User: The target is ribosome hibernation promoting factor from Opitutaceae: MTQSKNPTDPATKLIIRGVHVELTDALRQAVEHKAERLLRHNDYIVRIRIDLEVDKTKDINHKFIAKGHIEIGGPDLIASVSSEDCYKSIDLLVDKLDRLLERRHGLRKDKRNHPHATDLDTALPKT

The starting minibinder is: SRRRRERFLRYFYEFLRDFYENLQELYEDDEENGEGGDGFTYEEIEYIFEIYFQNFLEAIEAD

Modelled complex:
Amino acid sequence: MTQSKNPTDPATKLIIRGVHVELTDALRQAVEHKAERLLRHNDYIVRIRIDLEVDKTKDINHKFIAKGHIEIGGPDLIASVSSEDCYKSIDLLVDKLDRLLERRHGLRKDKRNHPHATDLDTALPKT
Amino acid sequence: SRRRRERFLRYFYEFLRDFYENLQELYEDDEENGEGGDGFTYEEIEYIFEIYFQNFLEAIEAD
């Protein structure tokens, strides 16, 4: 009768909460669509929590807050952004989380160490 | 008790390392992004600290 499986199973990993923000279907779908990219690129993600907030005590450029908390096999990854528009904050947050996820694994693979920095004398190519 | 102290110190060190690493990643992203945004507002740092600190508390309570 009813289907219980979503395309990437995002309902089991994605939690969306609104604080002083009406979580309309359009807003929820925007978050789900953007967060699906994170899940598709990073199958080691256990859970993503996204909080959307409005803080009327802040100026217009910081009024709409989007907070992200990603649970992965290693340390959690947490970020927050704010802007003058809730949809803009969602975009900025997801882009930021995507960069942070890539950096965390890229740094562990590429920049673990310089391979033996024994070139003190050869640091200068012609002198 | 010695074993408990060793686990407490390990969890505490991991909490500090993980928290600092997350902050450093945010700082580097903000520098590379060049937006001049407020990625390290006091409130955002508190949010991140709260999450990592709760993770630490849960870890020591599980033992």

All structures and binding effects here are model predictions, so experiments might show something different.

In binder helix 1, Asp18 rests against target Pro75, while Asn22 touches target Ile78 and hydrogen-bonds to its backbone. What would you anticipate from Asp18Ser/Asn22Asp?

Reply: A large predicted decline, with no reliable pose. Aspartate lacks asparagine's hydrogen-bond donor, which may break the backbone bond, though either substitution could be responsible.

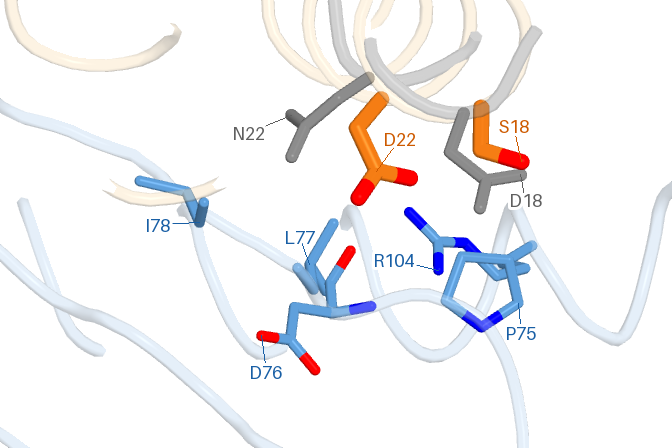
Asp18Ser/Asn22Asp overlaid on the starting pose near target Pro75 and Ile78, with old side chains gray, new ones orange and target residues blue. The close-ups each come from a single predicted structure, whose polar contacts are dashed; the discussion ignores those that don't recur across predictions.

User: Glu28 in helix 1 pairs with target Arg103. In helix 2, Ile48 and Tyr52 contact target Ile78, and Tyr52 hydrogen-bonds to the target's Asp76 backbone. Does Glu28Trp/Ile48Phe/Tyr52Val disrupt association?

Reply: Yes, predicted association is severely disrupted, leaving the pose uncertain. Valine cannot supply tyrosine's hydrogen bond, and phenylalanine may crowd target Ile78.

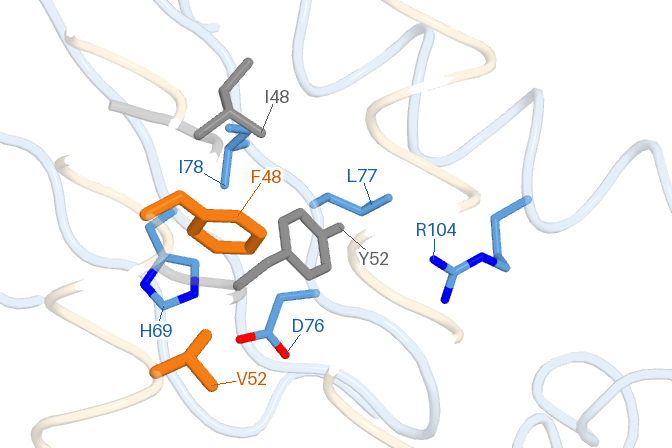
Ile48Phe/Tyr52Val near target His69, Asp76 and Ile78.

User: Asp18 touches target Pro75, Glu25 in helix 1 contacts target Arg103 and pairs with Arg104, and loop residue Asn33 meets target Arg99. Is Asp18Thr/Glu25Asp/Asn33Phe stronger or weaker than the template, our best design so far?

Reply: Much weaker in the prediction, with no dependable placement. The shorter aspartate may struggle to reach target Arg104.

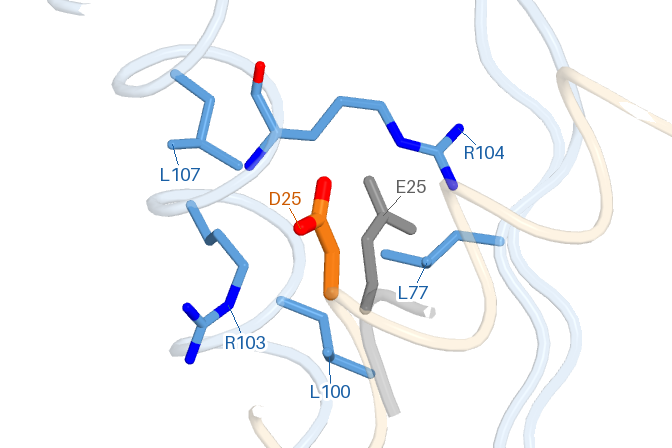
Glu25Asp overlaid on the template pose near target Arg103 and Arg104.

User: What would you expect from Asp18Leu/Asp29Glu, which alters helix 1's contact with target Pro75 and its salt bridge to target Arg99?

Reply: A decline in predicted binding. No trustworthy pose emerges, and glutamate preserves the charge, so the cause is unclear.

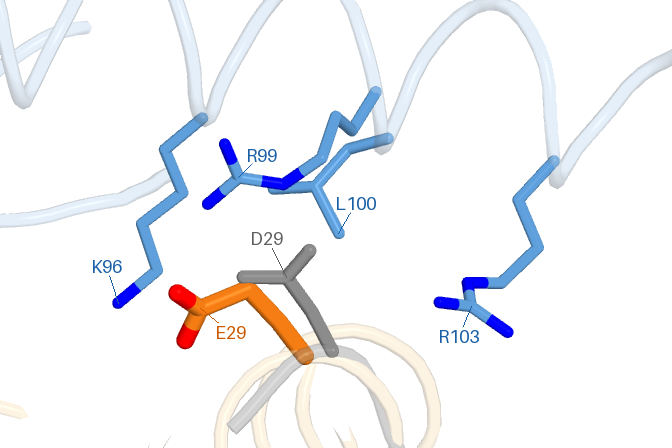
Asp29Glu overlaid on the template pose near target Lys96 and Arg99.

User: Asn22 bonds to the target's Ile78 backbone, Leu26 in helix 1 touches target Leu100, and loop residue Asp38 hydrogen-bonds to target His62. Does Asn22Asp/Leu26Ala/Asp38Glu disrupt association?

Reply: Yes, modelled association suffers greatly, and the pose is unresolved. Both variants containing Asn22Asp fare badly, suggesting the amide matters, although alanine also removes hydrophobic surface.

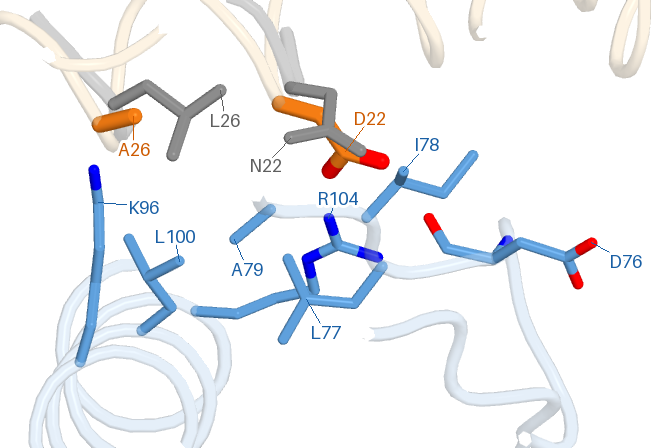
Asn22Asp/Leu26Ala overlaid on the template pose near target Ile78 and Leu100.

User: Glu28 pairs with target Arg103, Glu31 in helix 1 has no lasting partner, and Glu44 in helix 2 touches target Ser80. Is Glu28Arg/Glu31Leu/Glu44Ser stronger or weaker?

Reply: A stronger predicted binder, which becomes the template. Arg28 lies against target Arg103 despite their like charges, Leu31 makes no stable contact, and Ser44 grazes target Ser80. Binder Asp29 gains a salt bridge to target Lys96, while Glu25 and Leu26 lose their packing against target Arg103 and Leu100, respectively. The added bridge may help, but no single substitution can take credit.

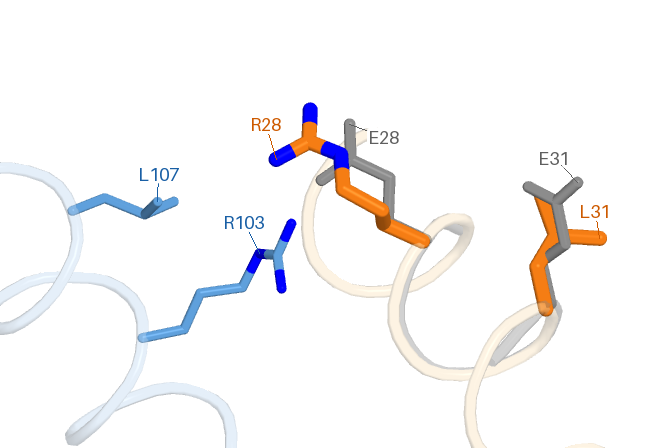
Glu28Arg/Glu31Leu near target Arg103 and Leu107.

User: Loop residue Phe40 has no persistent contact, while Tyr52 engages target Asp76 and Ile78. What would you anticipate from Phe40Asn/Tyr52Trp?

Reply: A steep predicted decline, without a credible pose. Tryptophan is bulkier and lacks the hydroxyl, so it probably fits tyrosine's site poorly.

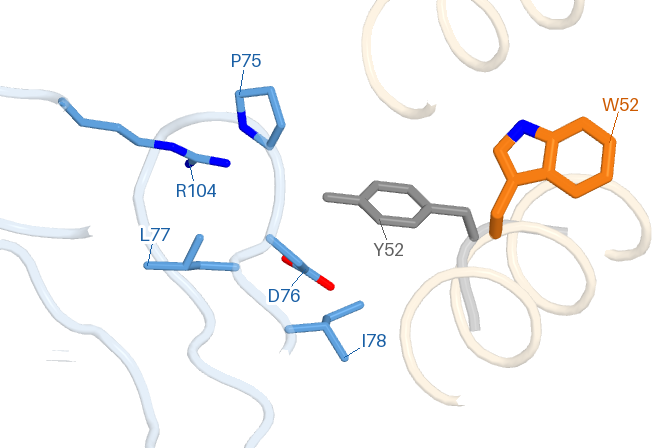
Tyr52Trp overlaid on the template pose near target Asp76 and Ile78.

User: Leu26 now touches target Ala79, Asp38 bonds to target His62, and Glu43 in helix 2 pairs with target Lys58. Does Leu26Ile/Asp38Tyr/Glu43Tyr disrupt association?

Reply: Yes, computed association weakens. Ile26 still touches target Ala79, Tyr38 meets target His62 without the hydrogen bond, and Tyr43 only brushes target Ser80 and Val81. The rings apparently cannot make up for two lost polar interactions.

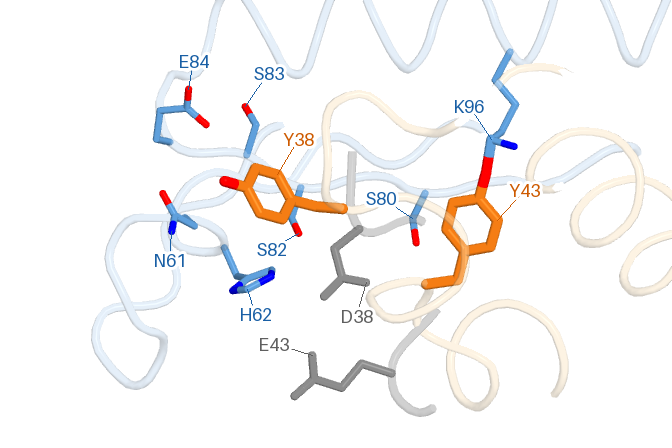
Asp38Tyr/Glu43Tyr near target His62 and Ser80, with the template overlaid on the new pose.

User: Neither Gly36 nor Phe40 in the loop touches the target consistently. Is Gly36Glu/Phe40Asn stronger or weaker?

Reply: Weaker, as modelled. Glu36 finds no partner, while Asn40 contacts target Val81 and bonds to the target's Ser82 backbone. The binder shifts, moving Asn22's backbone partner from target Ile78 to Asp76 and breaking binder Asn55's bond to target Asp76. The new contacts may come at the expense of better ones.

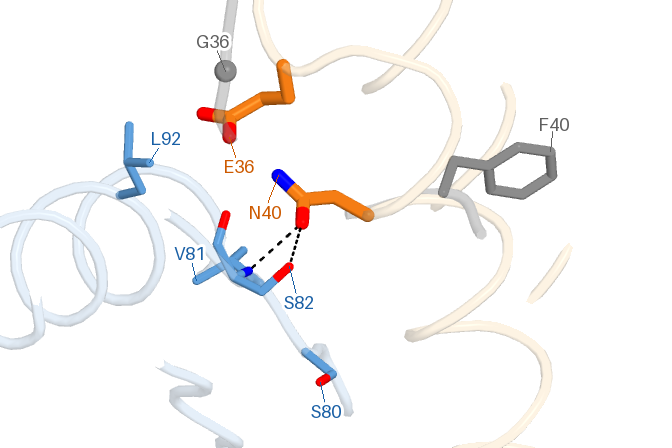
Gly36Glu/Phe40Asn near target Val81, Ser82 and Leu92.

User: Asp18 sits against target Pro75, and loop residue Gly34 has no regular contact. What would you expect from Asp18Asn/Gly34Pro?

Reply: A large predicted improvement, making this the template. Asn18 still touches target Pro75, and Pro34 has no stable partner. Target Lys96 gains a salt bridge from binder Asp30 and a hydrogen bond from the binder's Gly37 backbone. Tyr52 adds packing against target Asp76, while Glu25 loses packing against target Arg104. Proline may organize the loop, or removing a charge near target Asp76 may help; the effects are not separated.

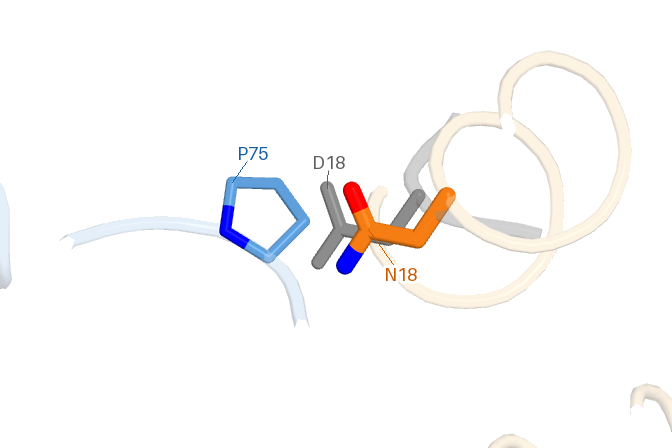
Asp18Asn beside target Pro75.

User: Asn22 and Ile48 both engage target Ile78, and Glu43 pairs with target Lys58. Does Asn22Val/Glu43Asp/Ile48Val disrupt association?

Reply: Yes, severely in the prediction, and no convincing pose remains. Val22 cannot form the side-chain hydrogen bond, and the other two residues may fall short of their partners.

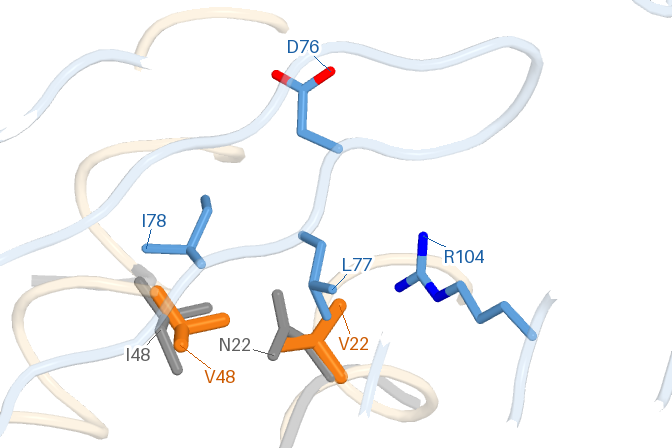
Asn22Val/Ile48Val overlaid on the template pose near target Ile78.

User: Phe40 lacks a steady partner, Glu43 pairs with target Lys58, and Tyr52 holds target Asp76 and Ile78. Is Phe40Asn/Glu43Leu/Tyr52Trp stronger or weaker?

Reply: A far weaker predicted binder. In a shifted pose, Asn40 reaches target Val81 and Ser82, Leu43 lies against target Ser80 and Val81, and Trp52 has no lasting contact. Losing both the salt bridge and tyrosine's interactions probably outweighs the gains.

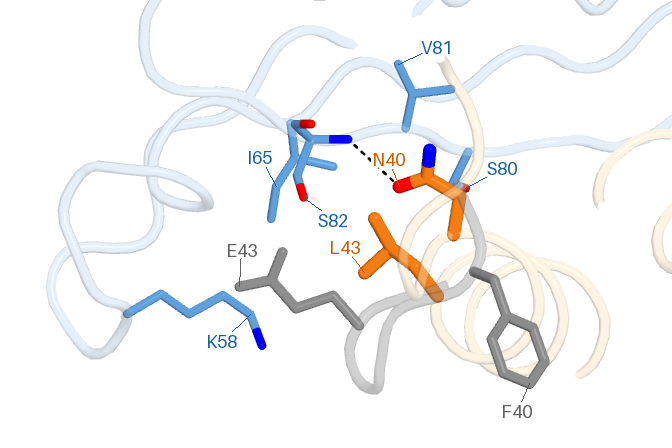
Phe40Asn/Glu43Leu near target Lys58, Val81 and Ser82.

User: Asn22, Asn33 and Glu43 contact target Ile78, Arg99 and Lys58, respectively. What would you anticipate from Asn22Ala/Asn33His/Glu43Asn?

Reply: A decline in computed binding. His33 adds a hydrogen bond to target Arg99, but Ala22 loses contact and Asn43 merely skims target Ser80 through Ser82. One new bond seems insufficient to replace a backbone bond and a salt bridge.

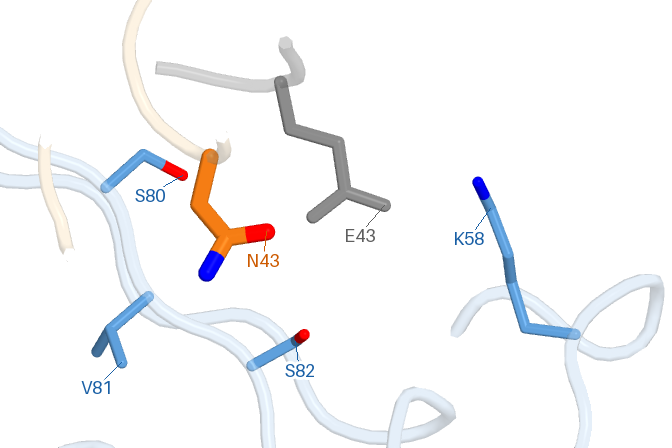
Glu43Asn near target Lys58 and Ser80 through Ser82.

User: Does Phe40Asn/Glu43Leu disrupt association? It replaces the unengaged phenylalanine and the partner of target Lys58, keeping Tyr52.

Reply: Yes, predicted association weakens. The pose shifts, Asn40 touches target Val81, the bridge to target Lys58 disappears, and binder Gly37 releases target Lys96. The decline is milder than with Tyr52Trp included, suggesting that tryptophan does harm of its own.

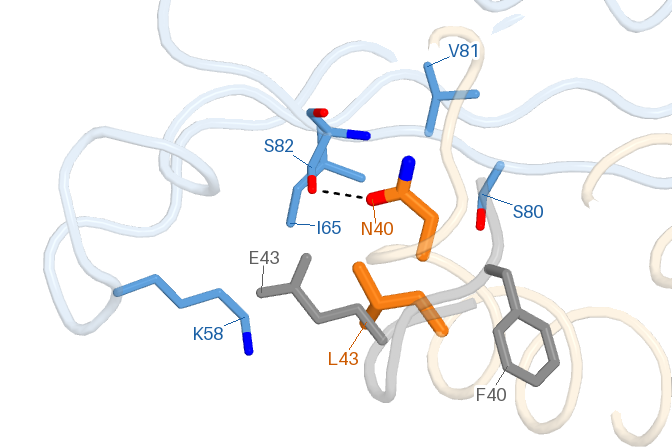
Phe40Asn/Glu43Leu near target Lys58, Ile65 and Val81.

User: Arg10 in helix 1 has no stable contact, Leu26 lightly touches target Ile78, Ala79, Lys96 and Leu100, and Tyr47 in helix 2 lies against target Lys67 and Ile78. Is Arg10Phe/Leu26Glu/Tyr47Lys stronger or weaker?

Reply: Much weaker, by prediction. The binder shifts, and Glu26 pairs with target Lys96 while binder Asp29 and Asp30 lose their bridges to it. Phe10 remains unengaged, and Lys47 only grazes target Ser80 and Ser82. Lost aromatic packing and rearranged charge pairs are plausible causes.

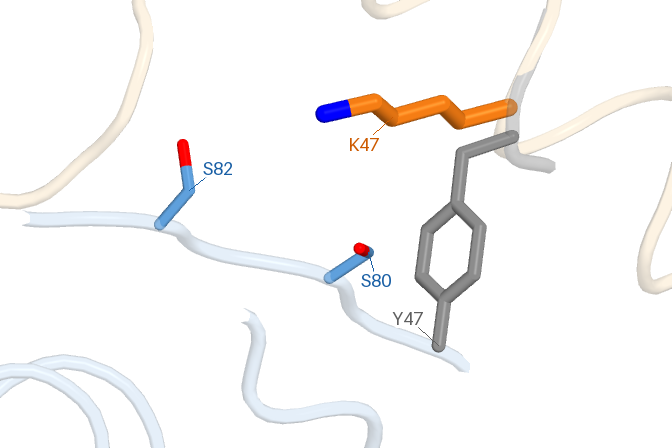
Tyr47Lys near target Ser80 and Ser82, with the template overlaid on the new pose.

User: Glu14 in helix 1 lacks a regular partner, Glu25 pairs with target Arg104, and loop residue Gly39 brushes target Ser80 and Lys96. What would you expect from Glu14Ile/Glu25Met/Gly39Asp?

Reply: A large modelled decline. Ile14 touches target Pro125, Met25 meets target Leu77 and Leu100, and Asp39 pairs with target Lys96. However, the bridge to target Arg104 vanishes, as do hydrogen bonds from binder Gly37 and Ser44 to target Lys96 and Ser80. Those polar links may matter more than the added packing.

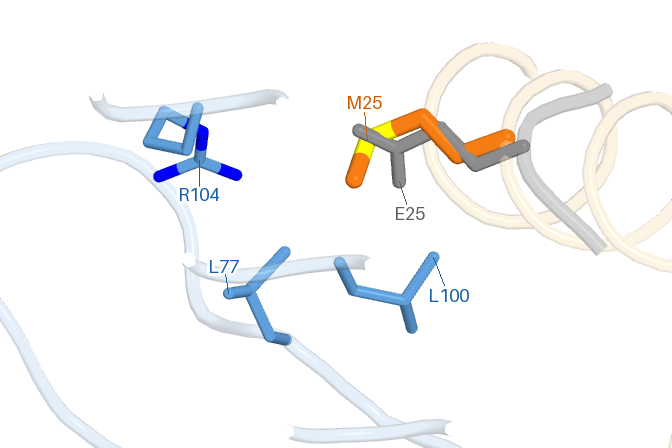
Glu25Met near target Leu77, Leu100 and Arg104.

User: Glu25 and Glu43 form salt bridges with target Arg104 and Lys58. Does Glu25Gln/Glu43Val disrupt association?

Reply: Yes, predicted association falls sharply, with no settled pose. Glutamine keeps roughly glutamate's size, but both replacements are neutral, which suggests that charge matters at one or both sites.

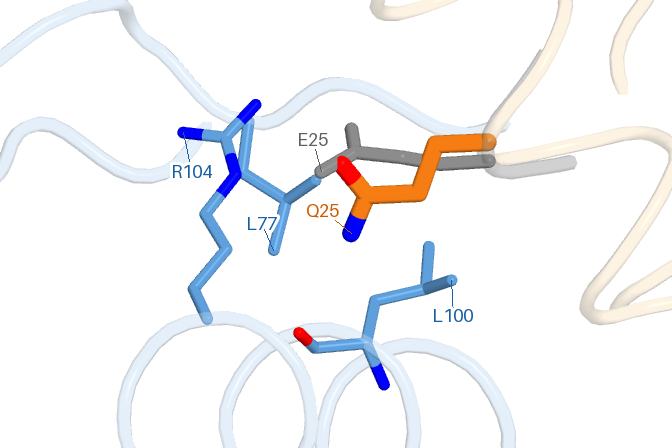
Glu25Gln overlaid on the template pose near target Arg104.

User: Glu14 is unengaged, Arg28 lies against target Arg103, and Asn55 in helix 2 hydrogen-bonds to target Asp76. Is Glu14Lys/Arg28Tyr/Asn55His stronger or weaker?

Reply: Neither; it is predicted to bind about equally, so the template stays. Lys14 finds no partner, and His55 only skims target His69 and Asp76. Tyr28 hydrogen-bonds to target Asp119, and binder Tyr27 gains contact with target Leu120 and Ala123, perhaps offsetting the lost bond.

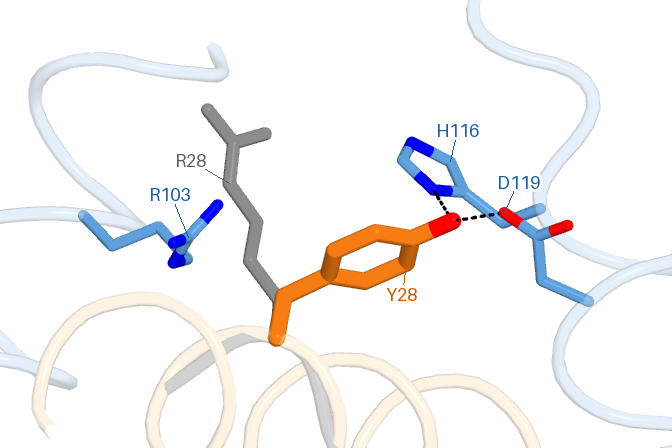
Arg28Tyr near target Arg103 and Asp119, with the template overlaid on the new pose.

User: Gly36 lightly contacts target Leu92, Lys96 and Arg99, while Glu43 pairs with target Lys58. What would you anticipate from Gly36Glu/Glu43Leu?

Reply: A large drop in predicted binding. Glu36 touches target Leu92 and pairs with target Arg99, but approaches the target's negatively charged Asp95. Leu43 cannot form a salt bridge, and binder Gly37 loses its bond to target Lys96. Repulsion and these losses probably combine.

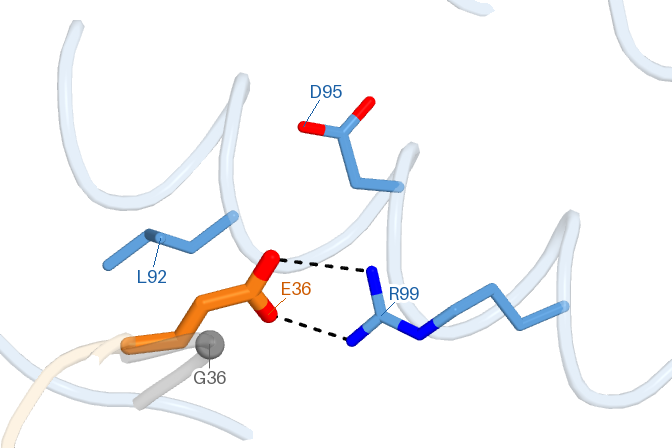
Gly36Glu near target Leu92, Asp95 and Arg99.

User: Which design is best overall, and what does this target want?

Reply: The best carries Asp18Asn/Glu28Arg/Glu31Leu/Gly34Pro/Glu44Ser and is predicted to bind far better than the start: SRRRRERFLRYFYEFLRNFYENLQELYRDDLENPEGGDGFTYESIEYIFEIYFQNFLEAIEAD

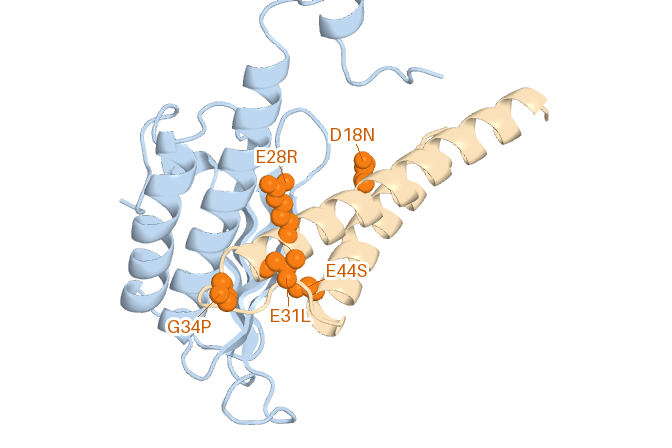
The final complex, with the target pale blue, the binder pale orange and side chains that differ from the start as orange spheres.

The predictions favor aromatic and aliphatic packing around target Ile78, supplied by binder Tyr47, Ile48, Ile51 and Tyr52. They also favor hydrogen bonds to the target backbone at Ile78, Ser80 and Asp76, from an amide at binder position 22, serine at 44 and tyrosine at 52.

Around this core, they favor acidic residues facing the target's positive charges: binder Glu25 for Arg104, Asp29 for Lys96 and Arg99, Asp30 for Lys96, and Glu43 for Lys58. Binder Asn18 and Pro34 are favored together, with a loop whose Gly37 backbone reaches target Lys96.

Because substitutions come in groups, most individual preferences remain inferences. The predictions argue against replacing binder Asn22, Glu25, Glu43 or Tyr52, and against adding loop contacts that shift the pose or displace existing hydrogen bonds.